# A helical minibinder on dUTP diphosphatase

The starting design was a 68-residue minibinder that laid two helices against its target, dUTP diphosphatase. Every structure and binding effect described here was predicted by a model, and none is an experimental finding.

Target sequence: MYVYPAMNSPKLRFSKITDRATTPTKGSKLSAGYDLYSAQDLAIEPKGYSLVKTDIRVAVPHGHYGRVAARSGLAVRHGIDVGAGVIDEDYRGNVGVVLFNHDKHTFYVLQGDRIAQLICEKISYPELEEDPELDIEETERGSAGFGSTGVRQKK

Starting design: SKEELIKEIEQYAEHIKSIQRYLQRLLRKLAEDPDSEELKKEIKKEMKKLMKAIKKKEEVMEELKKAQ

Here is the predicted structure of the unmutated complex.
């Protein structure tokens, strides 16, 4: 059975803080996130990092958070990593992207460069409950999270 | 005057865009020749010019805010 795309999806509202901002874009309708663009011109030294401003404010839709994620091309071609960022749905500050330069060459960022993507992910907001009776053995996995699956066993 | 400050801001904005376009060309050349010390030196020089121009534009923008 063919499933049509949702016609009234939640909206990711945004505004530009300065005229240096670039409107977020998608590569296709099915892209995971919106491309984020630098509002700044800067150099990131080898093995260094910088916070790069987008000069965009966003309103992540209710029941979601925004995840600032790497673009694969930057990682592969330039050795650039994105510091994991969580944008809470009530955050209205300037959206920033932390870029780590693991390469031996200086990485230059110019205004208008695509530097990351913003993915809106559904989450729940559970209440925290202490349970002193929580039994590790309640699941088959138990406490065997670290190393139990091995690096080579699943791909 | 306010009009003079606005003109100055526009002139800095055009200057900044010109430097950015030149840097884009240099960076494309650097991608083809990543170890070129001549390109690295020129890019560093142009980045310094760009940062200075941005700072000057921001200073004039602050003056305009105070004049309003």
């Amino acid at each position: 059975m063919y499933v049509y795309p949702a016609m009234n999806s939640p909206k990711l509202r945004f505004s530009k803080i300065t005229d240096r901002a670039t409107t977020p874009t998608k590569g296709s309708k099915l892209s995971a996130g919106y491309d984020l663009y630098s509002a700044q011109d800067l150099a990131i030294e080898p093995k260094g990092y910088s916070l790069v401003k987008t000069d965009i404010r966003v309103a992540v839709p209710h029941g979601h958070y925004g995840r600032v994620a790497a673009r694969s091309g930057l990682a592969v071609r330039h050795g650039i990593d994105v510091g994991a960022g969580v944008i809470d749905e009530d955050y209205r500050g300037n959206v920033g992207v932390v870029l780590f330069n693991h390469d031996k060459h200086t990485f230059y960022v110019l205004q208008g460069d695509r530097i990351a993507q913003l993915i809106c992910e559904k989450i729940s907001y559970p209440e925290l409950e202490e349970d002193p009776e929580l039994d590790i053995e309640e699941t088959e996995r138990g406490s065997a999270g670290f190393g139990s699956t091995g690096v080579r066993q699943k791909k | 005057s306010k009009e003079e400050l606005i003109k100055e801001i526009e002139q800095y904005a055009e200057h900044i865009k010109s430097i950015q376009r030149y840097l884009q060309r240099l960076l494309r050349k650097l991608a083809e020749d990543p170890d070129s010390e001549e390109l690295k030196k020129e890019i560093k020089k142009e980045m310094k010019k760009l940062m200075k121009a941005i700072k000057k534009k921001e200073e004039v923008m602050e003056e305009l805010k105070k004049a309003q």

On helix 1 of the binder, Q20 touched the target's D41 and made hydrogen bonds to it and to Q111. L23 rested against target L110, and L27 spanned Y108 and L110. On helix 2, I43 met target Y108, M47 covered L42 and Y108, and both L50 and M51 leaned on D41. In the target, L42 and Y108 lay in strands, while D41, L110 and Q111 lay in loops. This design was the first running best.

## The helix faces over target D41, Y108 and L110

Trial 1 made the mutation L50A on helix 2, and predicted affinity fell sharply. The leucine had lain against target D41, whereas the alanine variant could not be placed on the target with confidence. A lone methyl group probably left a gap where the longer side chain had supported the interface.

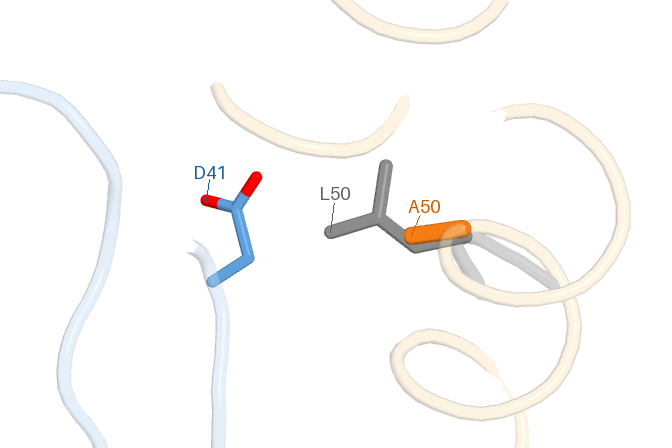
L50A beside target D41, overlaid on the earlier pose, with the old side chain in gray, the new one in orange and the target in blue. Each close-up shows one of several predicted models, with close polar atoms joined by dashes; some don't hold up in repeat predictions, and the text doesn't count them.

Trial 2 combined Q20N and L27M on helix 1, and predicted binding was weaker. No dependable binding arrangement emerged. Asparagine is a carbon shorter than glutamine and may have fallen short of target D41 and Q111, while flexible methionine may have fitted Y108 and L110 less snugly than leucine. Either mutation could have been responsible.

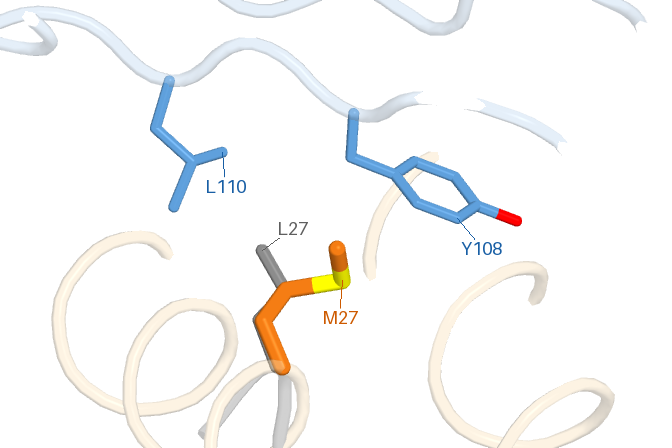
L27M near target Y108 and L110, overlaid on the earlier pose.

With L27V and K44A, trial 3 was far inferior by the score, and its position on the target was uncertain. Valine has less reach than the leucine that had spanned target Y108 and L110. K44, on helix 2, had only grazed Y108, which made L27V the likelier cause, though the pairing left this unproven.

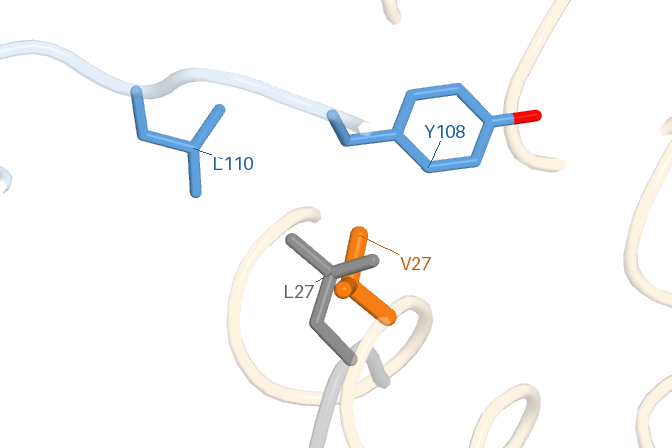
L27V with target Y108 and L110.

Trial 4 paired L23S with I43V and was much less likely to bind, by the model. Both mutations removed nonpolar bulk, from over target L110 and Y108 respectively, and serine also brought a hydroxyl to a greasy contact. The model found no convincing placement, and the two effects could not be separated here.

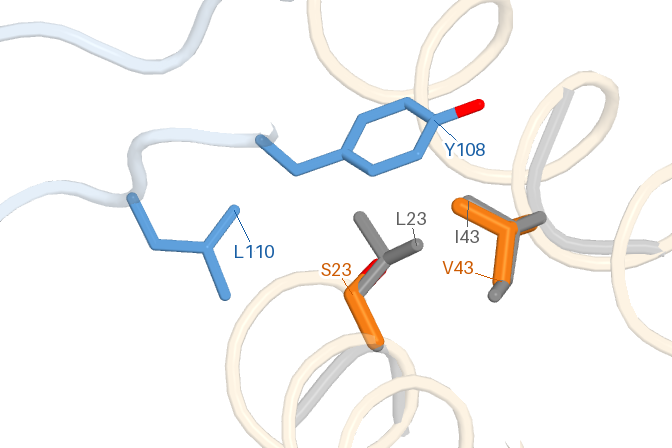
I43V and L23S near target Y108 and L110, overlaid on the earlier pose.

In trial 5, L50I made predicted binding far weaker. The contact with target D41 gave way to an unresolved complex, even though isoleucine has the same atoms as leucine. It branches closer to the backbone, so this result and L50A together suggested that position 50 depended on shape as well as size.

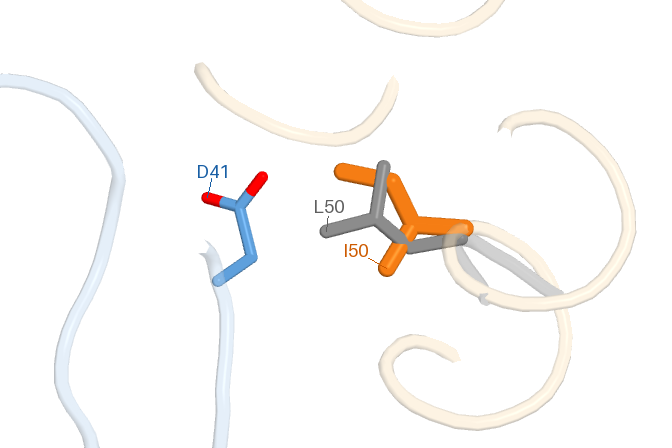
L50I beside target D41, overlaid on the earlier pose.

Trial 6 made the reverse exchange, I43L, and predicted affinity fell. The isoleucine had rested on target Y108, and the leucine variant had no reliable docking position. Moving the branch may have spoiled the fit against the aromatic ring.

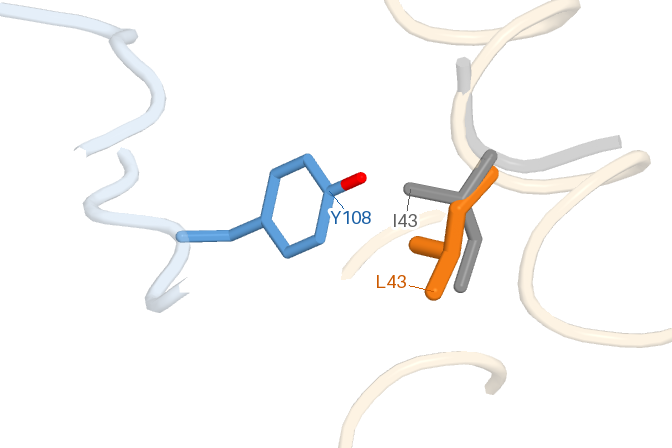
I43L with target Y108.

L23F, in trial 7, was far inferior by the score. Leucine had sat against target L110, but with phenylalanine the binding arrangement became uncertain. Since both residues are hydrophobic, the likely difficulty was fitting a broad, rigid ring into a space suited to leucine.

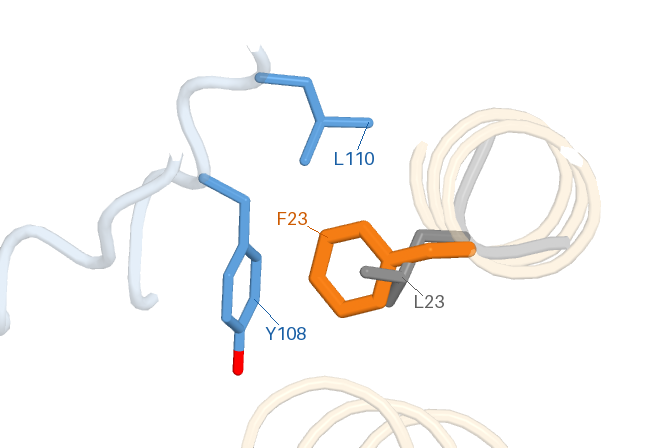
L23F near target Y108 and L110, overlaid on the earlier pose.

Trial 8 tested L23S alone, and predicted affinity dropped steeply. Again the model could not place the binder with confidence, presumably because a small polar residue no longer covered target L110. This mutation was therefore sufficient for a loss like that of trial 4, which left the effect of I43V unknown.

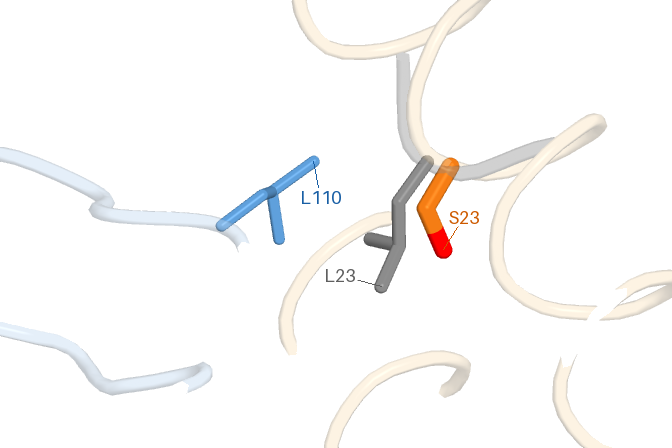
L23S beside target L110, overlaid on the earlier pose.

The mutations of trial 9 were L27V and M51Y, and the design was much less likely to bind, by the model. They shortened the side chain over target Y108 and L110 and put a bulky ring where methionine had touched D41. No trustworthy complex resulted. L27V had now appeared in two large losses, but never on its own.

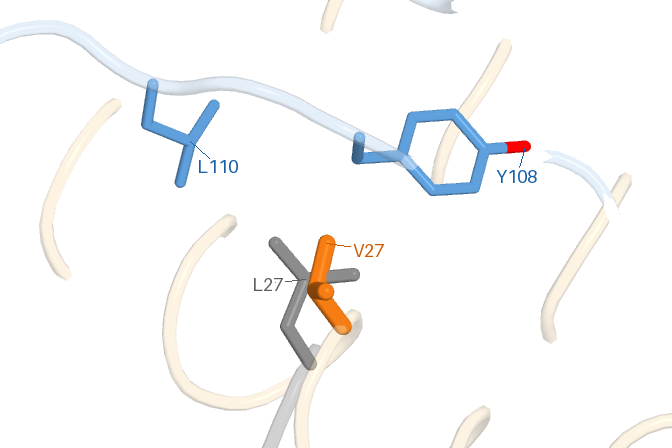
L27V alongside target Y108 and L110.

Trial 10 introduced L23R, and predicted binding was much weaker. The leucine's contact with target L110 was not replaced by any dependable arrangement. Arginine is long and charged, and its guanidinium group was probably costly to bury there. Smaller, aromatic and charged replacements had now all fared poorly at position 23.

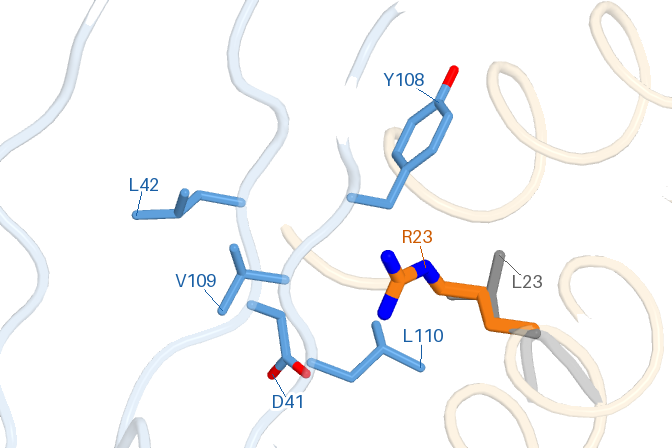
L23R among target D41, L42, Y108, V109 and L110, overlaid on the earlier pose.

## Helix 1 along the target's L110 loop

Trial 11 joined Q24Y with M51N and was far inferior by the score. Q24 had only brushed target L110, while M51 had lain against D41. The variant could not be positioned reliably. Shortening position 51 to a polar asparagine may have removed useful packing, but the tyrosine's part could not be separated from it. The starting design was still the running best.

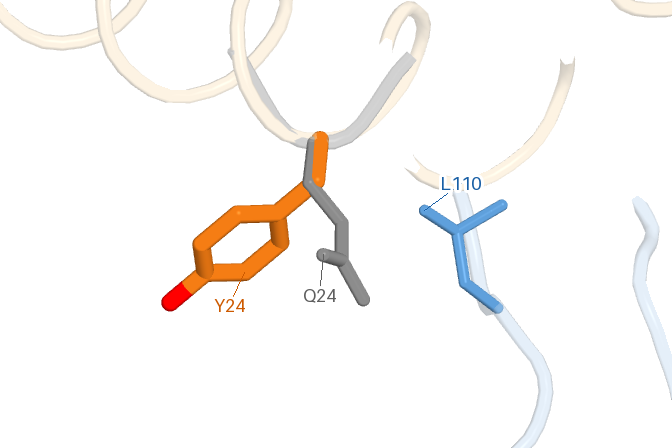
Q24Y beside target L110, overlaid on the earlier pose.

Trial 12 made the mutation Q24R, and predicted affinity rose sharply. Where glutamine had skimmed target L110, arginine settled against it, gave a hydrogen bond to the backbone of Q111 and formed a salt bridge with D113. Both parts of arginine appeared to suit this loop: its aliphatic stem covered a leucine, and its charged tip reached polar partners beyond. The residue that had fared so poorly at position 23 thus found a fitting environment one position along. This variant became the running best.

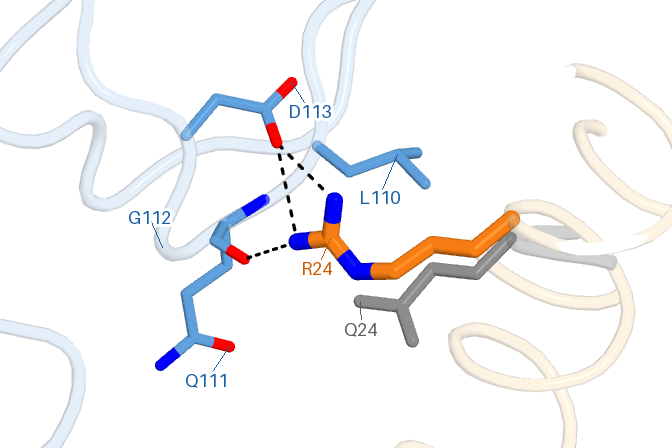
Q24R with target L110, Q111, G112 and D113.

Trial 13 added Q20R and K40R, and predicted binding was stronger. Q20 had made hydrogen bonds to target D41 and Q111. The binder's new R20 still bonded to Q111, formed a salt bridge with D41 and lay against L110 and Q111. On helix 2, K40 had made no lasting contact, whereas R40 rested on target H105. Elsewhere, a salt bridge between binder K57 and target D19 was lost. Pairing a positive charge with D41 was a plausible source of the gain, but neither mutation was tested alone. Both were carried forward with R24 as the running best.

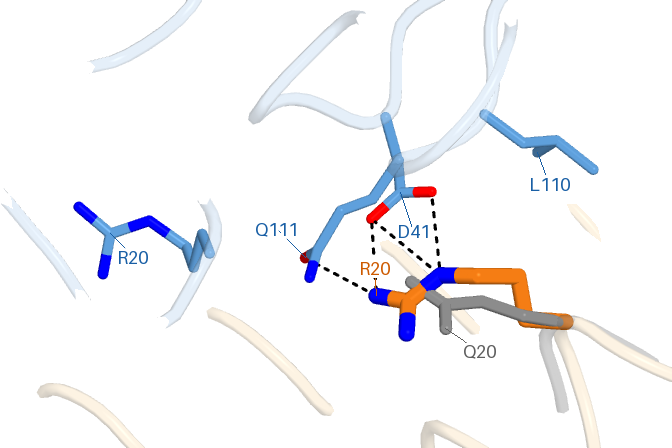
Q20R with the target's own R20, D41, L110 and Q111.

## The binder surface around the site

In trial 14, A31E left predicted affinity essentially unchanged. The alanine, near the end of helix 1, had no steady partner, while the glutamate touched target H78 and made a hydrogen bond to it. An exposed hydrogen bond competes with water, which may explain why the added contact brought no clear benefit. The mutation was not kept.

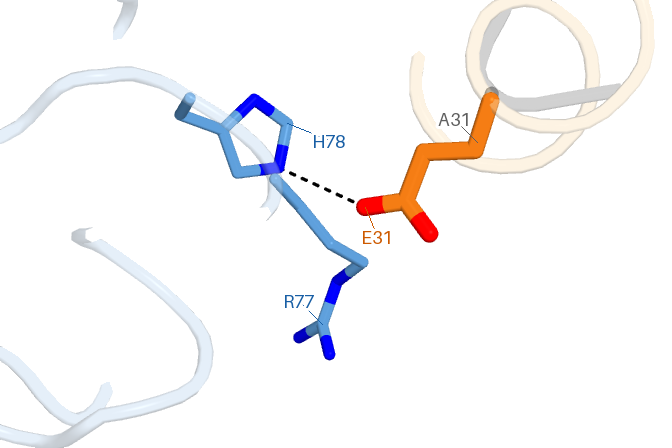
A31E with target R77 and H78.

Trial 15 tried A31E together with K65A and was level with the running best by the score. E31 again bonded to target H78. Position 65, late in helix 2, had no persistent target contact as either lysine or alanine, consistent with its having little role in recognition. Neither mutation was retained.

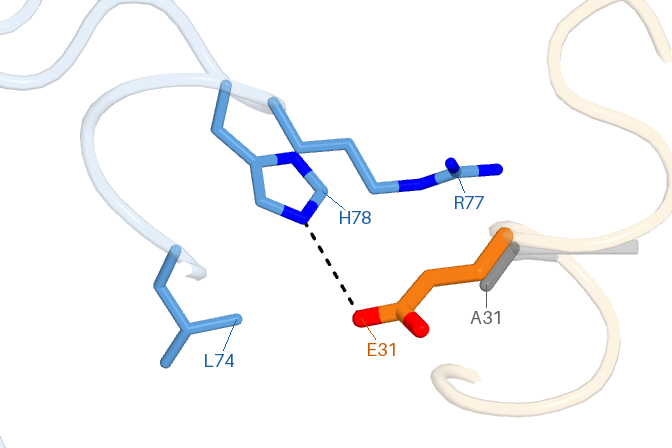
A31E with target L74, R77 and H78.

With H15E, the design of trial 16 was about as likely to bind as the running best, by the model. Neither residue at this helix 1 position engaged the target steadily, so the new negative charge apparently had little to act on. The running best stayed the same.

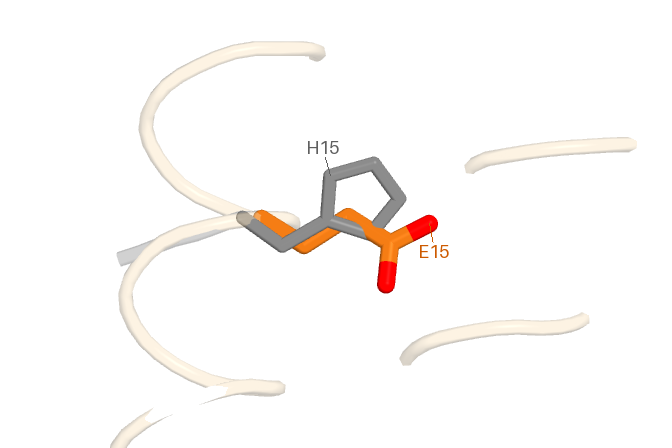
H15E, with no target residue near enough to be drawn.

## The contacts from target D41 to D113

Trial 17 combined R24Y and M47F, and predicted binding was about as strong as before. Y24 preserved the contact with target L110 and the hydrogen bond to the Q111 backbone, but met D113 through a hydrogen bond in place of the salt bridge. F47 kept methionine's contacts with target L42 and Y108 and spread onto D41, A43 and L110. Wider packing may have offset the lost charge pair, or both mutations may have been neutral. Tyrosine was tolerated at position 24 in this setting, which cast further suspicion on M51N in trial 11. The pair was not carried forward.

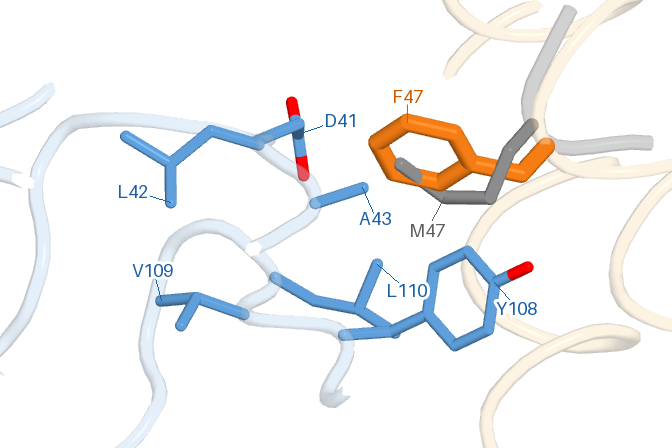
M47F among target D41, L42, A43, Y108, V109 and L110.

Trial 18 made L23I and L50K, and predicted affinity fell steeply. I23 still touched target L110, and K50 kept the contact with D41 while adding a salt bridge to it. The binder shifted, however. Its R20 lost the salt bridge to D41, along with its packing and earlier hydrogen bond to Q111, and bonded to the Q111 backbone instead. Binder L30 and P34 came against target Y108 and H105, respectively. The lysine may have competed with R20 for D41, or isoleucine's different branching may have moved helix 1. In either case, the new contacts did not make up for the disturbance.

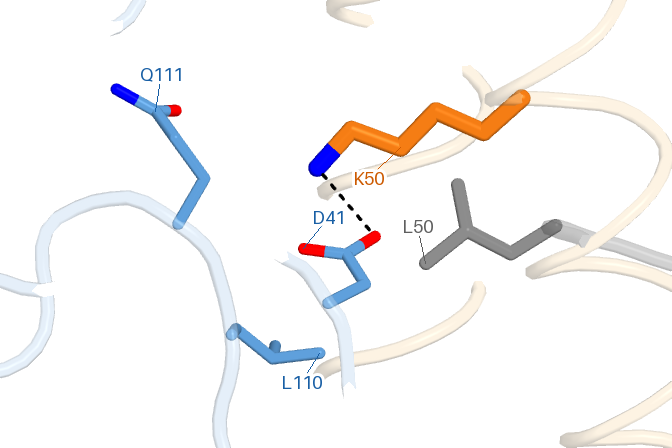
L50K with target D41, L110 and Q111.

In trial 19, L23Y with I43V was much less likely to bind, by the model. A ring replaced the leucine over target L110, a shorter side chain replaced the isoleucine on Y108, and the placement became uncertain. The earlier L23F result suggested that the ring could account for the loss, although I43V may have contributed.

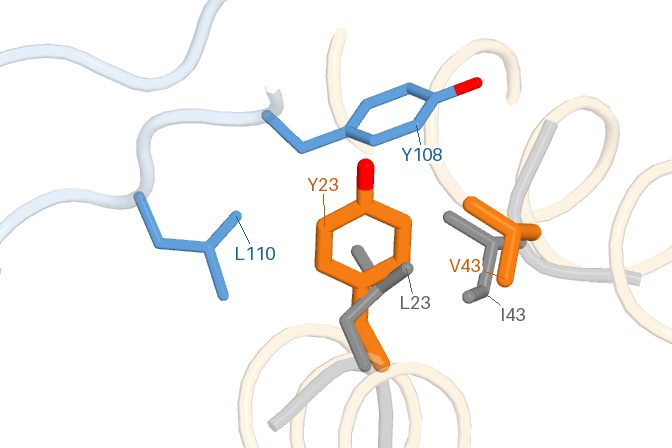
L23Y and I43V near target Y108 and L110, overlaid on the earlier pose.

## The interface as a whole

The overall best was the design from trial 13, carrying Q20R, Q24R and K40R. Its predicted binding was far stronger than that of the starting design, and its interface was modelled with confidence.

Final design: SKEELIKEIEQYAEHIKSIRRYLRRLLRKLAEDPDSEELRKEIKKEMKKLMKAIKKKEEVMEELKKAQ

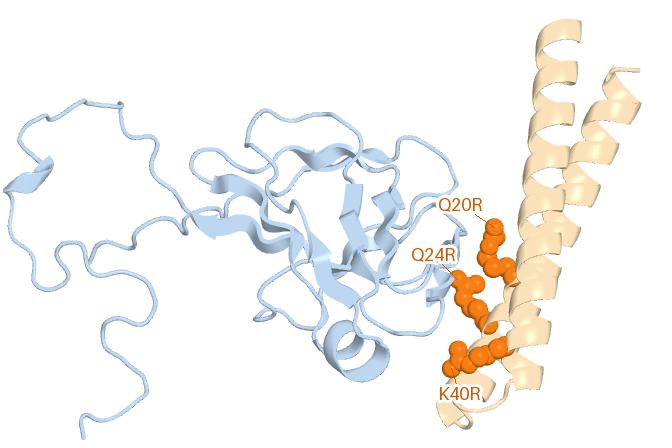
The whole final complex, with the target in pale blue, the binder in pale orange and the side chains that differ from the start as orange spheres.

The predictions favored a closely fitted nonpolar center flanked by long, positively charged side chains. In the center, binder L23 and L27 covered target L110, while L27, I43 and M47 gathered on Y108, and M47 also reached L42. Binder L50, M51 and I54 lay against D41. Single mutations supported leucine at 23 and 50 and isoleucine at 43. The case for L27 and M51 rested only on paired mutations, and position 47 accepted phenylalanine alongside R24Y.

Beside that center, the model favored a side chain at position 24 long enough to cross target L110 and bond with the Q111 backbone and D113, with arginine the best supported. Arginines at 20 and 40, facing D41 and H105, were favored as a pair. The mutations tried at 15, 31 and 65 made little difference. The predictions argued against small, aromatic or charged residues at 23, against shrinking position 50, and against treating leucine and isoleucine as interchangeable at 43 or 50. They also cautioned against adding a salt bridge at the expense of contacts already in place.